# Nanobody design against an HPt domain-containing protein

The starting design was a 121-residue nanobody (VHH) set against a mostly helical surface of an HPt domain-containing protein from Dikarya. All structures and binding effects described here were inferred by computation, not observed. Numbering is sequential along each chain rather than by an antibody scheme.

Target: MSSEAGVDAASGSAGDLSPLIIDMDIFSQLLEMDDEDDREFSKSIVWNYFDQAITTFKEMDVALDTKNLTELSTLGHFLKGSSAAVGVIKVRDSCEHMQHYGKCHGEDGISDLTEDEALKKLTATLRDVKVQYREAAKALKAFYDEQDAEEANEANDDDDDDEEQQQDVPKHDAESNDPDVAPPA

Starting design: QVQLQESGGGVVGPGGSLRLACAFSGRDSIALISAWFRQTPGEERDFVAAILGDAELTSYGDFVEGRFTITRDNAKNTVNLQMNFLKPEDTADYYCAALLMIFEGRFDIYWGQGTQVTVSS

Structure prediction before any mutation:
């Protein structure tokens, strides 16, 4: 009795697995802009989002250390927009809260906060949003890693000694989807 | 109703420059992603450039090699593509596309009709 039905570890693949992390209505639209077998566009968008998010968190750390509430609100606004564009729901929502806190407003937009209260909330939210980001990034990386593994299997060379495919370039290429764009007009 | 309209295409010699613009109509929309693609007759669509949100995050297709720059002009509600050092292989129809928020919670993709760029030797 040696079956390991769960060993494929595919539970983290394809953003369908957790709509609480990834808004598939948005993310699937990014995928539709790709070619059928080529994820160059969407992967480029997502990887640039990863780089920008890390940079933005560092800028938020600096703004928090210098108590620059206006900058925190601005950075929250920017990361909210980028997160919305890729469907990263929890980061989008936390950034909206940070946007309010940076204006010394409560989460509901009605309450007023003192500067000290806002800084306390910003400190806690920045900690939370970094965790939320790591969760989303793991899910998205697993999705794109699954795409790479499928290509490696087609190459028929996936033995245990070849670790390069796990560390290497993202897949890209062919746009087999209908490149004729027929927007409503 | 939201519409995207490209402009700026034309004929240029190798090494020349062109500036494409994509104008958005519909003041109620917010562009989450704006992008340029191109298609050469008989070939598949290529990703050229994209810009996300207010963070000015940009991405480029590998073939661009630093020659093109995407920018957003929020005052004019346009997304522009500056193309420098053009090569004959850059000849294509260039299309803009955008993922727009029509109102809170509603997002749709819109495509322009394209503008021809010809780089003749």
């Amino acid at each position: 009795m040696s079956s390991e039905a769960g060993v494929d570890a595919a539970s983290g693949s394809a953003g369908d697995l957790s709509p609480l992390i990834i808004d598939m209505d948005i993310f699937s639209q990014l995928l539709e802009m790709d070619d059928e077998d080529d994820r160059e566009f969407s992967k480029s968008i997502v990887w640039n989002y990863f780089d920008q998010a890390i940079t933005t968190f560092k800028e938020m750390d600096v703004a928090l250390d210098t108590k620059n509430l206006t900058e925190l609100s601005t950075l929250g606004h920017f990361l909210k927009g980028s997160s919305a564009a890729v469907g990263v729901i929890k980061v989008r929502d936390s950034c909206e809260h940070m946007q309010h806190y940076g204006k010394c407003h409560g989460e509901d937009g009605i309450s007023d906060l003192t500067e000290d209260e806002a800084l306390k909330k910003l400190t806690a939210t920045l900690r939370d949003v970094k965790v939320q980001y790591r969760e989303a990034a793991k899910a998205l990386k697993a999705f794109y890693d699954e795409q790479d593994a499928e290509e490696a299997n087609e190459a028929n060379d996936d033995d245990d000694d070849d670790e390069e495919q796990q560390q290497d370039v993202p897949k890209h290429d062919a746009e087999s989807n209908d490149p004729d764009v027929a927007p409503p007009a | 109703q939201v519409q995207l309209q490209e402009s700026g295409g034309g004929v240029v010699g190798p090494g020349g420059s062109l500036r494409l613009a994509c104008a958005f109509s519909g003041r109620d929309s917010i562009a989450l992603i704006s992008a340029w693609f191109r298609q050469t007759p008989g070939e598949e669509r290529d990703f050229v450039a994209a810009i996300l949100g207010d963070a000015e995050l940009t991405s480029y297709g590998d073939f661009v090699e630093g020659r093109f720059t995407i920018t957003r002009d929020n005052a004019k509600n346009t997304v522009n593509l500056q193309m420098n050092f053009l090569k004959p292989e850059d000849t294509a129809d260039y299309y803009c596309a955008a993922l727009l928020m029509i109102f809170e919670g509603r997002f749709d993709i819109y495509w322009g009709q394209g503008t021809q760029v010809t780089v003749s030797s």

The binder's CDR1 rested on target A85. CDR2 stretched from target S44, I45 and N48 to H77 and F78, mixing nonpolar contact with hydrogen bonds, while CDR3 covered target I26, Q29 and M33. The framework also took part: binder F37 and F47 flanked target F41, and binder R45 hydrogen-bonded to the backbone of target M33. All substitutions below were in the binder.

Round 1. A35S in CDR1 and S59R in CDR2 were strongly disfavored by the calculation. Binder A35 had grazed target F41, and S59 had hydrogen-bonded to target S44 and N48. Arginine may have been too long for that close fit, but the variant could not be placed reliably, so its contacts offered no explanation. The starting design was kept.

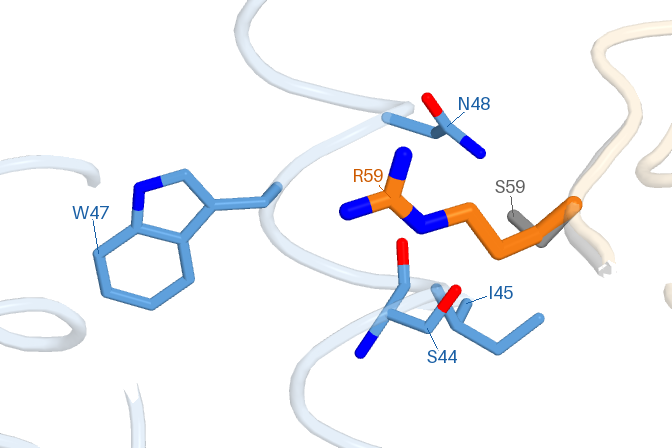
S59R, with the variant laid onto the earlier pose near target S44, I45 and N48 (old side chain gray, new orange, target residues blue). These views use one predicted model apiece and draw its polar contacts as dashes; the discussion ignores those that don't recur across predictions.

Round 2. With A55V in CDR2 and F107E in CDR3, predicted binding was weaker. Binder F107 had lain against target I26, whereas glutamate lost that contact and brought a negative charge near target D25, a likely repulsion. V55 only brushed target F78 and S82, the pose shifted, and binder D54 lost its hydrogen bond to target H77.

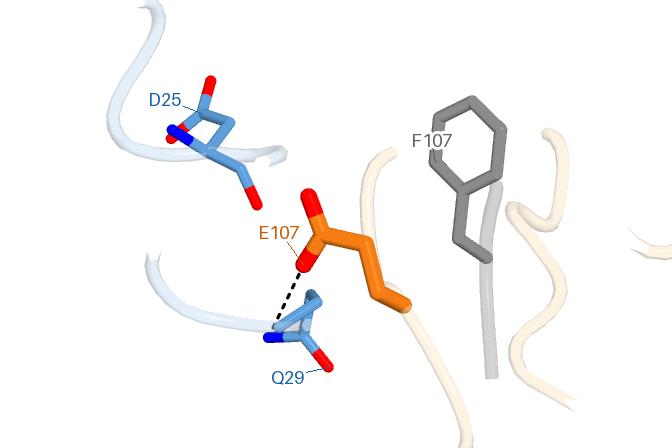
F107E near target D25 and Q29, with the old binder laid onto the new pose.

Round 3. A55G and S59R, both in CDR2, made a poorer predicted binder. Glycine gave up alanine's contact with target F78. R59 lay along target S44, I45 and N48 but made none of serine's hydrogen bonds, suggesting that extra bulk was no substitute for a well-placed hydroxyl.

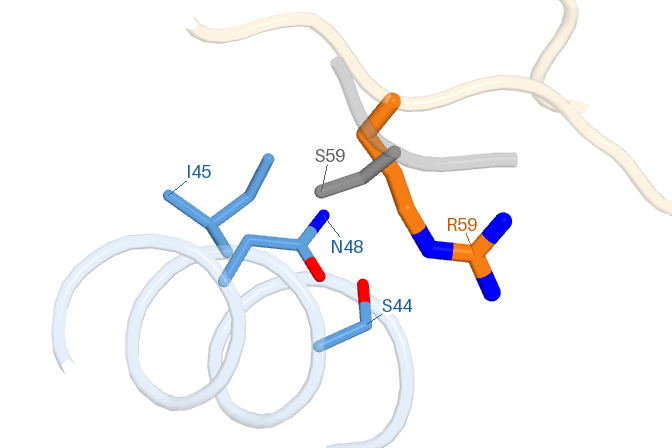
S59R beside target S44, I45 and N48.

Round 4. D54S in CDR2 with L99R in CDR3 was expected to hurt. Serine lost aspartate's hydrogen bond to target H77. Where leucine had simply touched target Q29, R99 added hydrogen bonds to it and a salt bridge to target E32. These gains may have been offset by the cost of drawing charged groups out of water, or by lost contacts between binder A55 and target F78 and between binder I109 and target Q29.

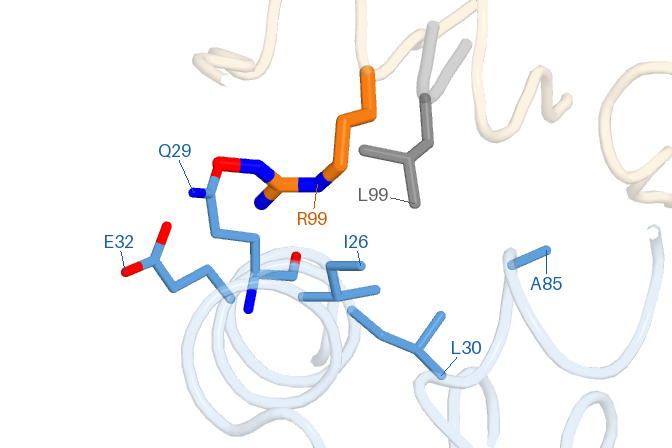
L99R among target I26, Q29, L30 and E32.

Round 5. The calculation disfavored L99F and F107W, both in CDR3. F99 reached target I26 as well as Q29. W107 stayed on I26 but lost the backbone hydrogen bond that F107 had made to Q29. Two enlarged side chains may have crowded the same patch.

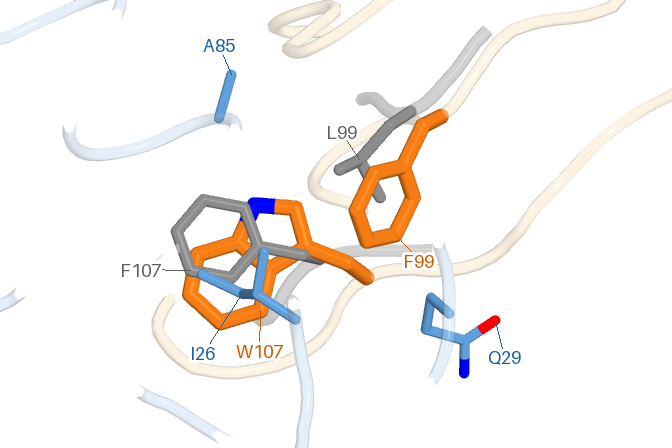
L99F and F107W near target I26, Q29 and A85.

Round 6. Predicted binding weakened with A35D in CDR1 and S59N in CDR2. The new aspartate pressed against target F41, an unpromising neighbor for a charge. Asparagine kept a hydrogen bond to target S44 but lost serine's bonds to that residue's backbone and to target N48. Binder F37 also left target M33.

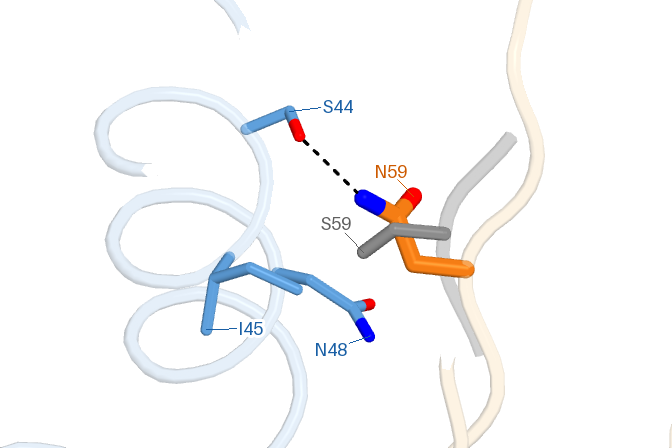
S59N beside target S44, I45 and N48.

Round 7. L32P in CDR1 and L52S in CDR2 gave a poorer predicted binder. Both leucines had covered target A85, and L52 had also met target I45. Proline made only glancing contact and serine nothing lasting, which probably left this nonpolar patch poorly covered. Binder D54's hydrogen bond to target H77 also disappeared.

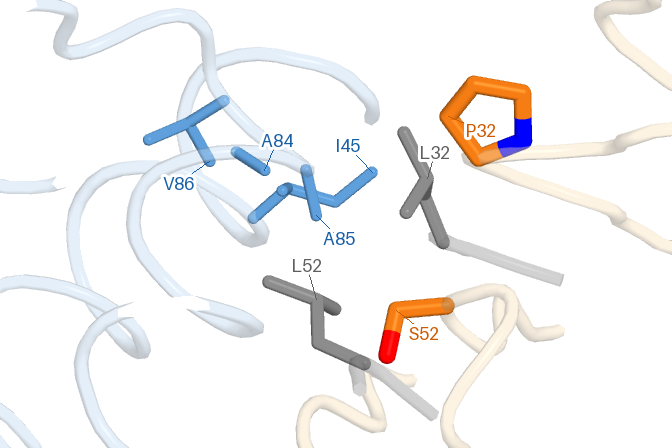
L32P and L52S near target I45, A84 and A85.

Round 8. L32K and I33V, adjacent in CDR1, were expected to hurt badly. Both original residues had sat on target A85. Lysine hardly reached it, and the shorter valine merely skimmed target L30 and F41. The pose shifted and CDR2 lost interactions with target H77 and F78, suggesting that CDR1 helped seat the neighboring loop.

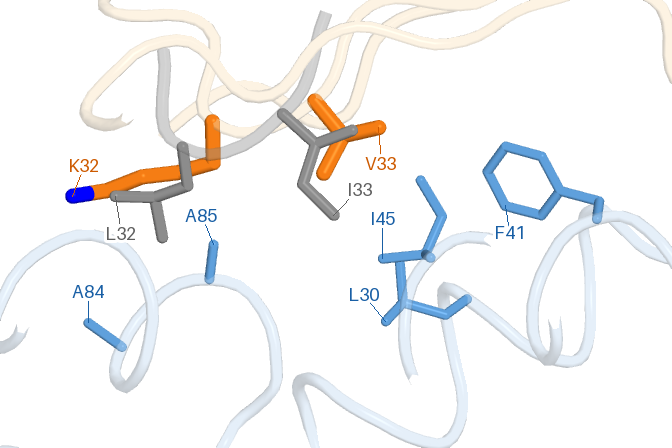
L32K and I33V near target L30, F41 and A85.

Round 9. The CDR2 pair L52M and S59L was disfavored by the calculation. Methionine kept target I45 but exchanged A85 for N48. L59 still touched target S44 and N48, but its side chain could not hydrogen-bond to them. Backbone hydrogen bonds from binder T58 to target N48 and from binder F107 to target Q29 were lost too.

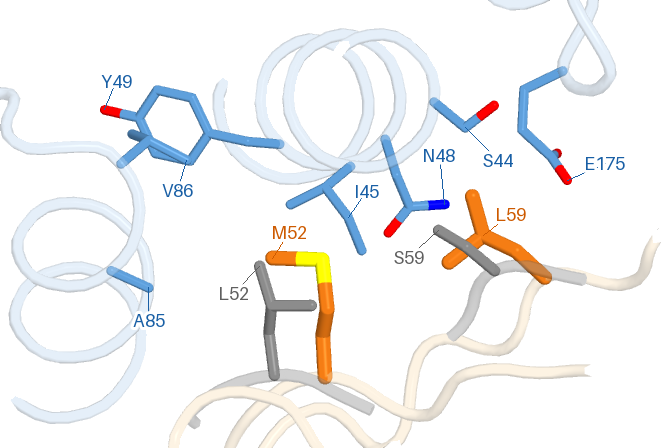
L52M and S59L near target S44, I45, N48 and A85.

Round 10. For I33Y in CDR1 with L52M in CDR2, predicted binding was weaker. Tyrosine extended isoleucine's reach from target A85 to L30, F41 and I45, while M52 moved off I45 and A85 toward target N48 and Y49. The pose shifted, breaking hydrogen bonds to target H77 and N48. The ring may have gained its contacts by displacing CDR2.

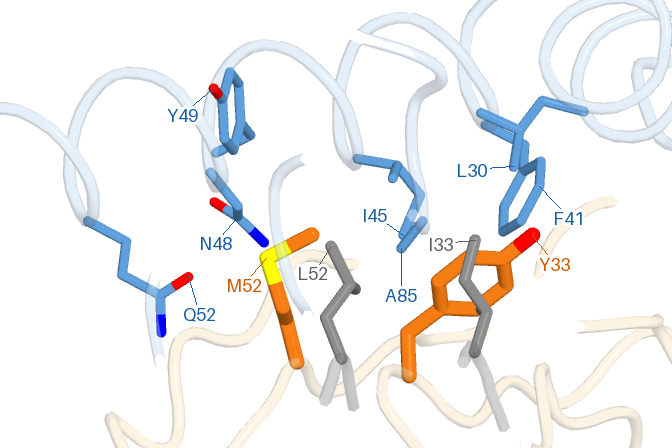
I33Y and L52M among target L30, F41, I45, N48, Y49 and A85.

Round 11. L32I in CDR1 and D54E in CDR2 left predicted binding about the same. Isoleucine covered target A85 as leucine had. Glutamate retained the hydrogen bond to target H77 and also reached F78, although binder L52 slipped off A85. Both substitutions conserved side-chain chemistry, and neither was carried into the next round.

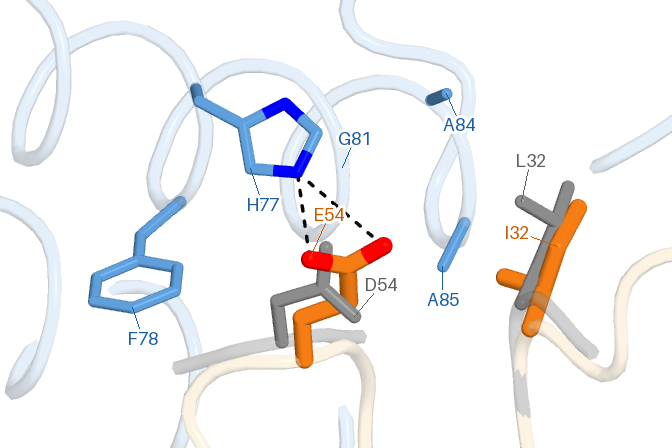
L32I and D54E near target H77, F78 and A85.

Round 12. L32Q in CDR1 with S59K in CDR2 produced a much poorer predicted binder. Glutamine still touched target A85, but lysine kept only a contact with target S44 and none of serine's hydrogen bonds. Binder T58 also lost its bond to target N48, and binder L52 left A85. Once more, a longer residue at 59 accompanied a thinner hydrogen-bond network.

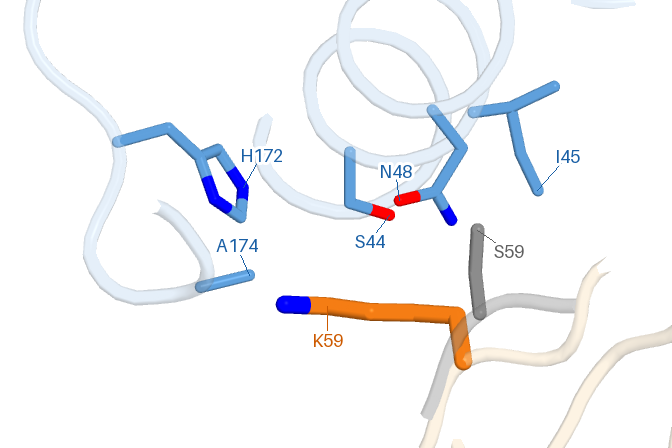
S59K near target S44, I45 and N48.

Round 13. The calculation was essentially indifferent to L57V in CDR2 and I109L in CDR3. Valine kept target N48 and Q52 but no longer reached Y49. L109 stayed on target M33 and traded isoleucine's side-chain contact with target Q29 for a backbone hydrogen bond. Both positions seemed to accept modest nonpolar changes, but the starting design was retained.

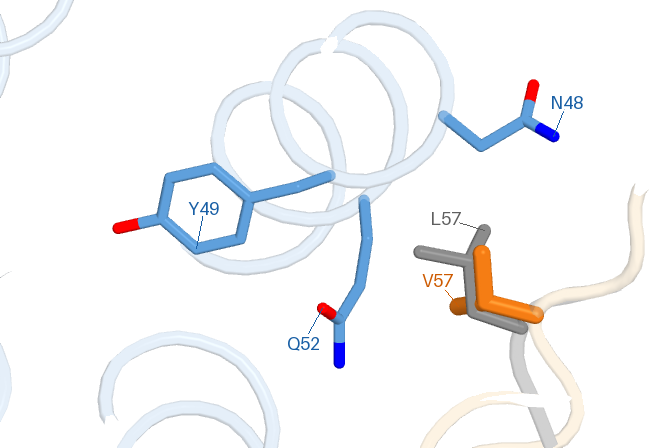
L57V beside target N48, Y49 and Q52.

Round 14. D54S and L57F, both in CDR2, were expected neither to help nor to hurt. Serine again lost target H77. F57 left target Y49, kept Q52, reached F78 and made a backbone hydrogen bond to N48. Either the ring compensated or the H77 bond mattered little, in which case L99R was the likelier liability in round 4. The pair was not kept.

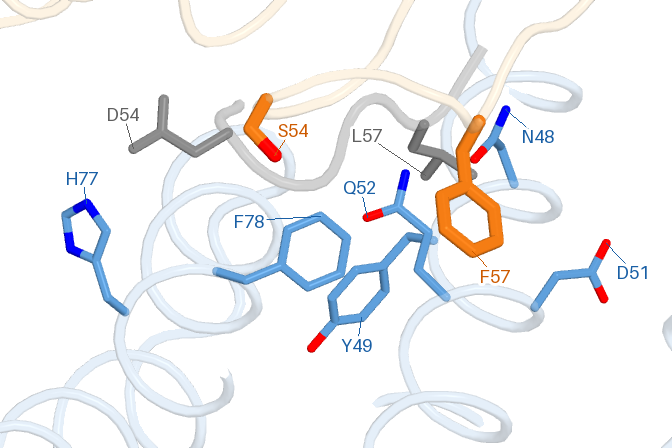
D54S and L57F near target N48, Q52, H77 and F78.

Round 15. With L52I and D54E in CDR2, predicted binding was little changed. Isoleucine held target I45 but not A85, and glutamate preserved the hydrogen bond to target H77. Beside the serine and methionine variants, this suggested that a branched aliphatic residue suited position 52. The starting design remained the best design so far.

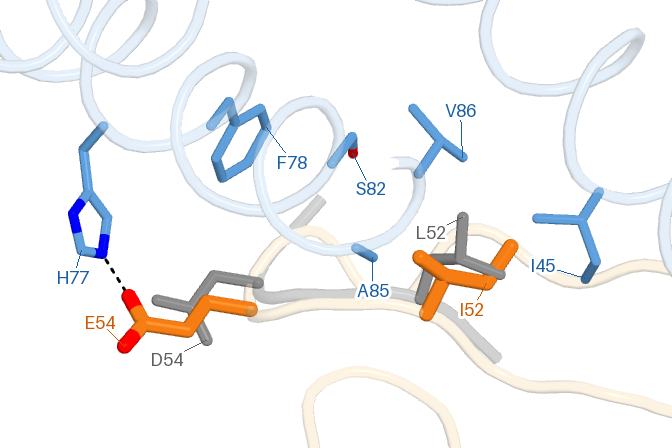
L52I and D54E near target I45, H77 and A85.

Round 16. A55S in CDR2 and F107Y in CDR3 were favored by the calculation. Each added a hydroxyl while preserving the old contacts: S55 with target F78, and Y107 with target I26 and, through its backbone, Q29. Binder L52 gained target S82, although binder D54 no longer hydrogen-bonded to target H77. The contacts did not show which substitution helped. Both were carried forward in the new best design so far.

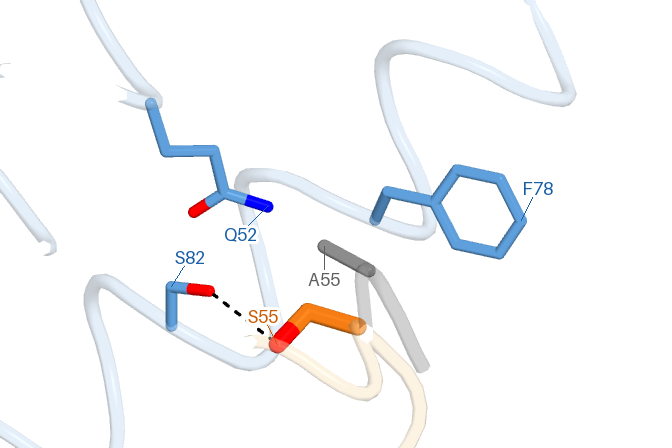
A55S near target Q52, F78 and S82.

Round 17. Added to that design, A31I in CDR1 and D54E in CDR2 made predicted binding stronger. Neither residue at 31 made lasting contact with the target. The longer glutamate restored the hydrogen bond to target H77, while binder F47 gained contact with target E40 and binder Y107 lost its backbone bond to target Q29. D54E had appeared in two neutral pairs, so the gain may have depended on the new background or on an indirect effect of I31. Both were kept.

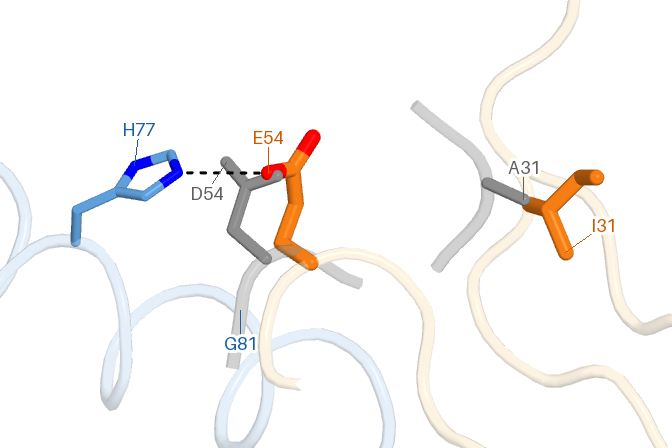
A31I and D54E, with target H77 and G81.

The best design overall carried A31I, D54E, A55S and F107Y and was a better predicted binder than the start. In its confidently modelled interface, binder S55 hydrogen-bonded to target S82, and binder Y107 lay against target D25 and I26.

Final design: QVQLQESGGGVVGPGGSLRLACAFSGRDSIILISAWFRQTPGEERDFVAAILGESELTSYGDFVEGRFTITRDNAKNTVNLQMNFLKPEDTADYYCAALLMIFEGRYDIYWGQGTQVTVSS

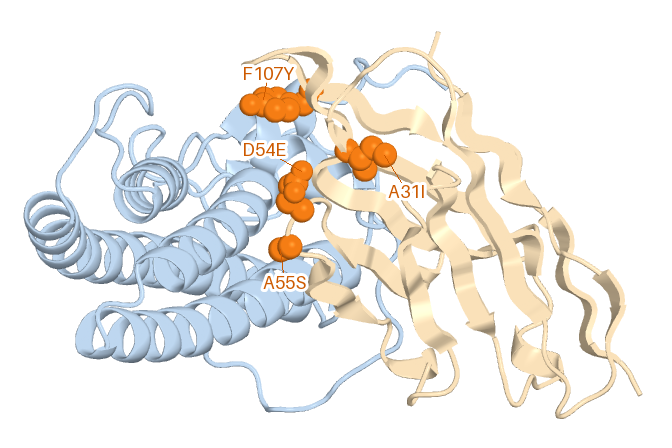
The whole final complex, with the target pale blue, the binder pale orange and side chains that differ from the start as orange spheres.

Because substitutions always came in pairs, preferences at single positions remained inferences. The predictions favored branched nonpolar residues at binder 32, 33 and 52 over target L30, I45 and A85, and serine at 59 beside target S44 and N48. They also favored glutamate at 54 toward target H77, serine at 55 by target F78 and S82, and tyrosine at 107 on target I26, with leucine retained at 99 against target Q29. Binder 57 and 109 tolerated other nonpolar residues, while framework F37, R45 and F47 held the region around target M33 and F41 but were never varied. The predictions argued against larger residues at 59, a negative charge at 107 near target D25, charged or polar residues over the nonpolar patch, and added bulk at 33 or 99, even where it brought more contacts.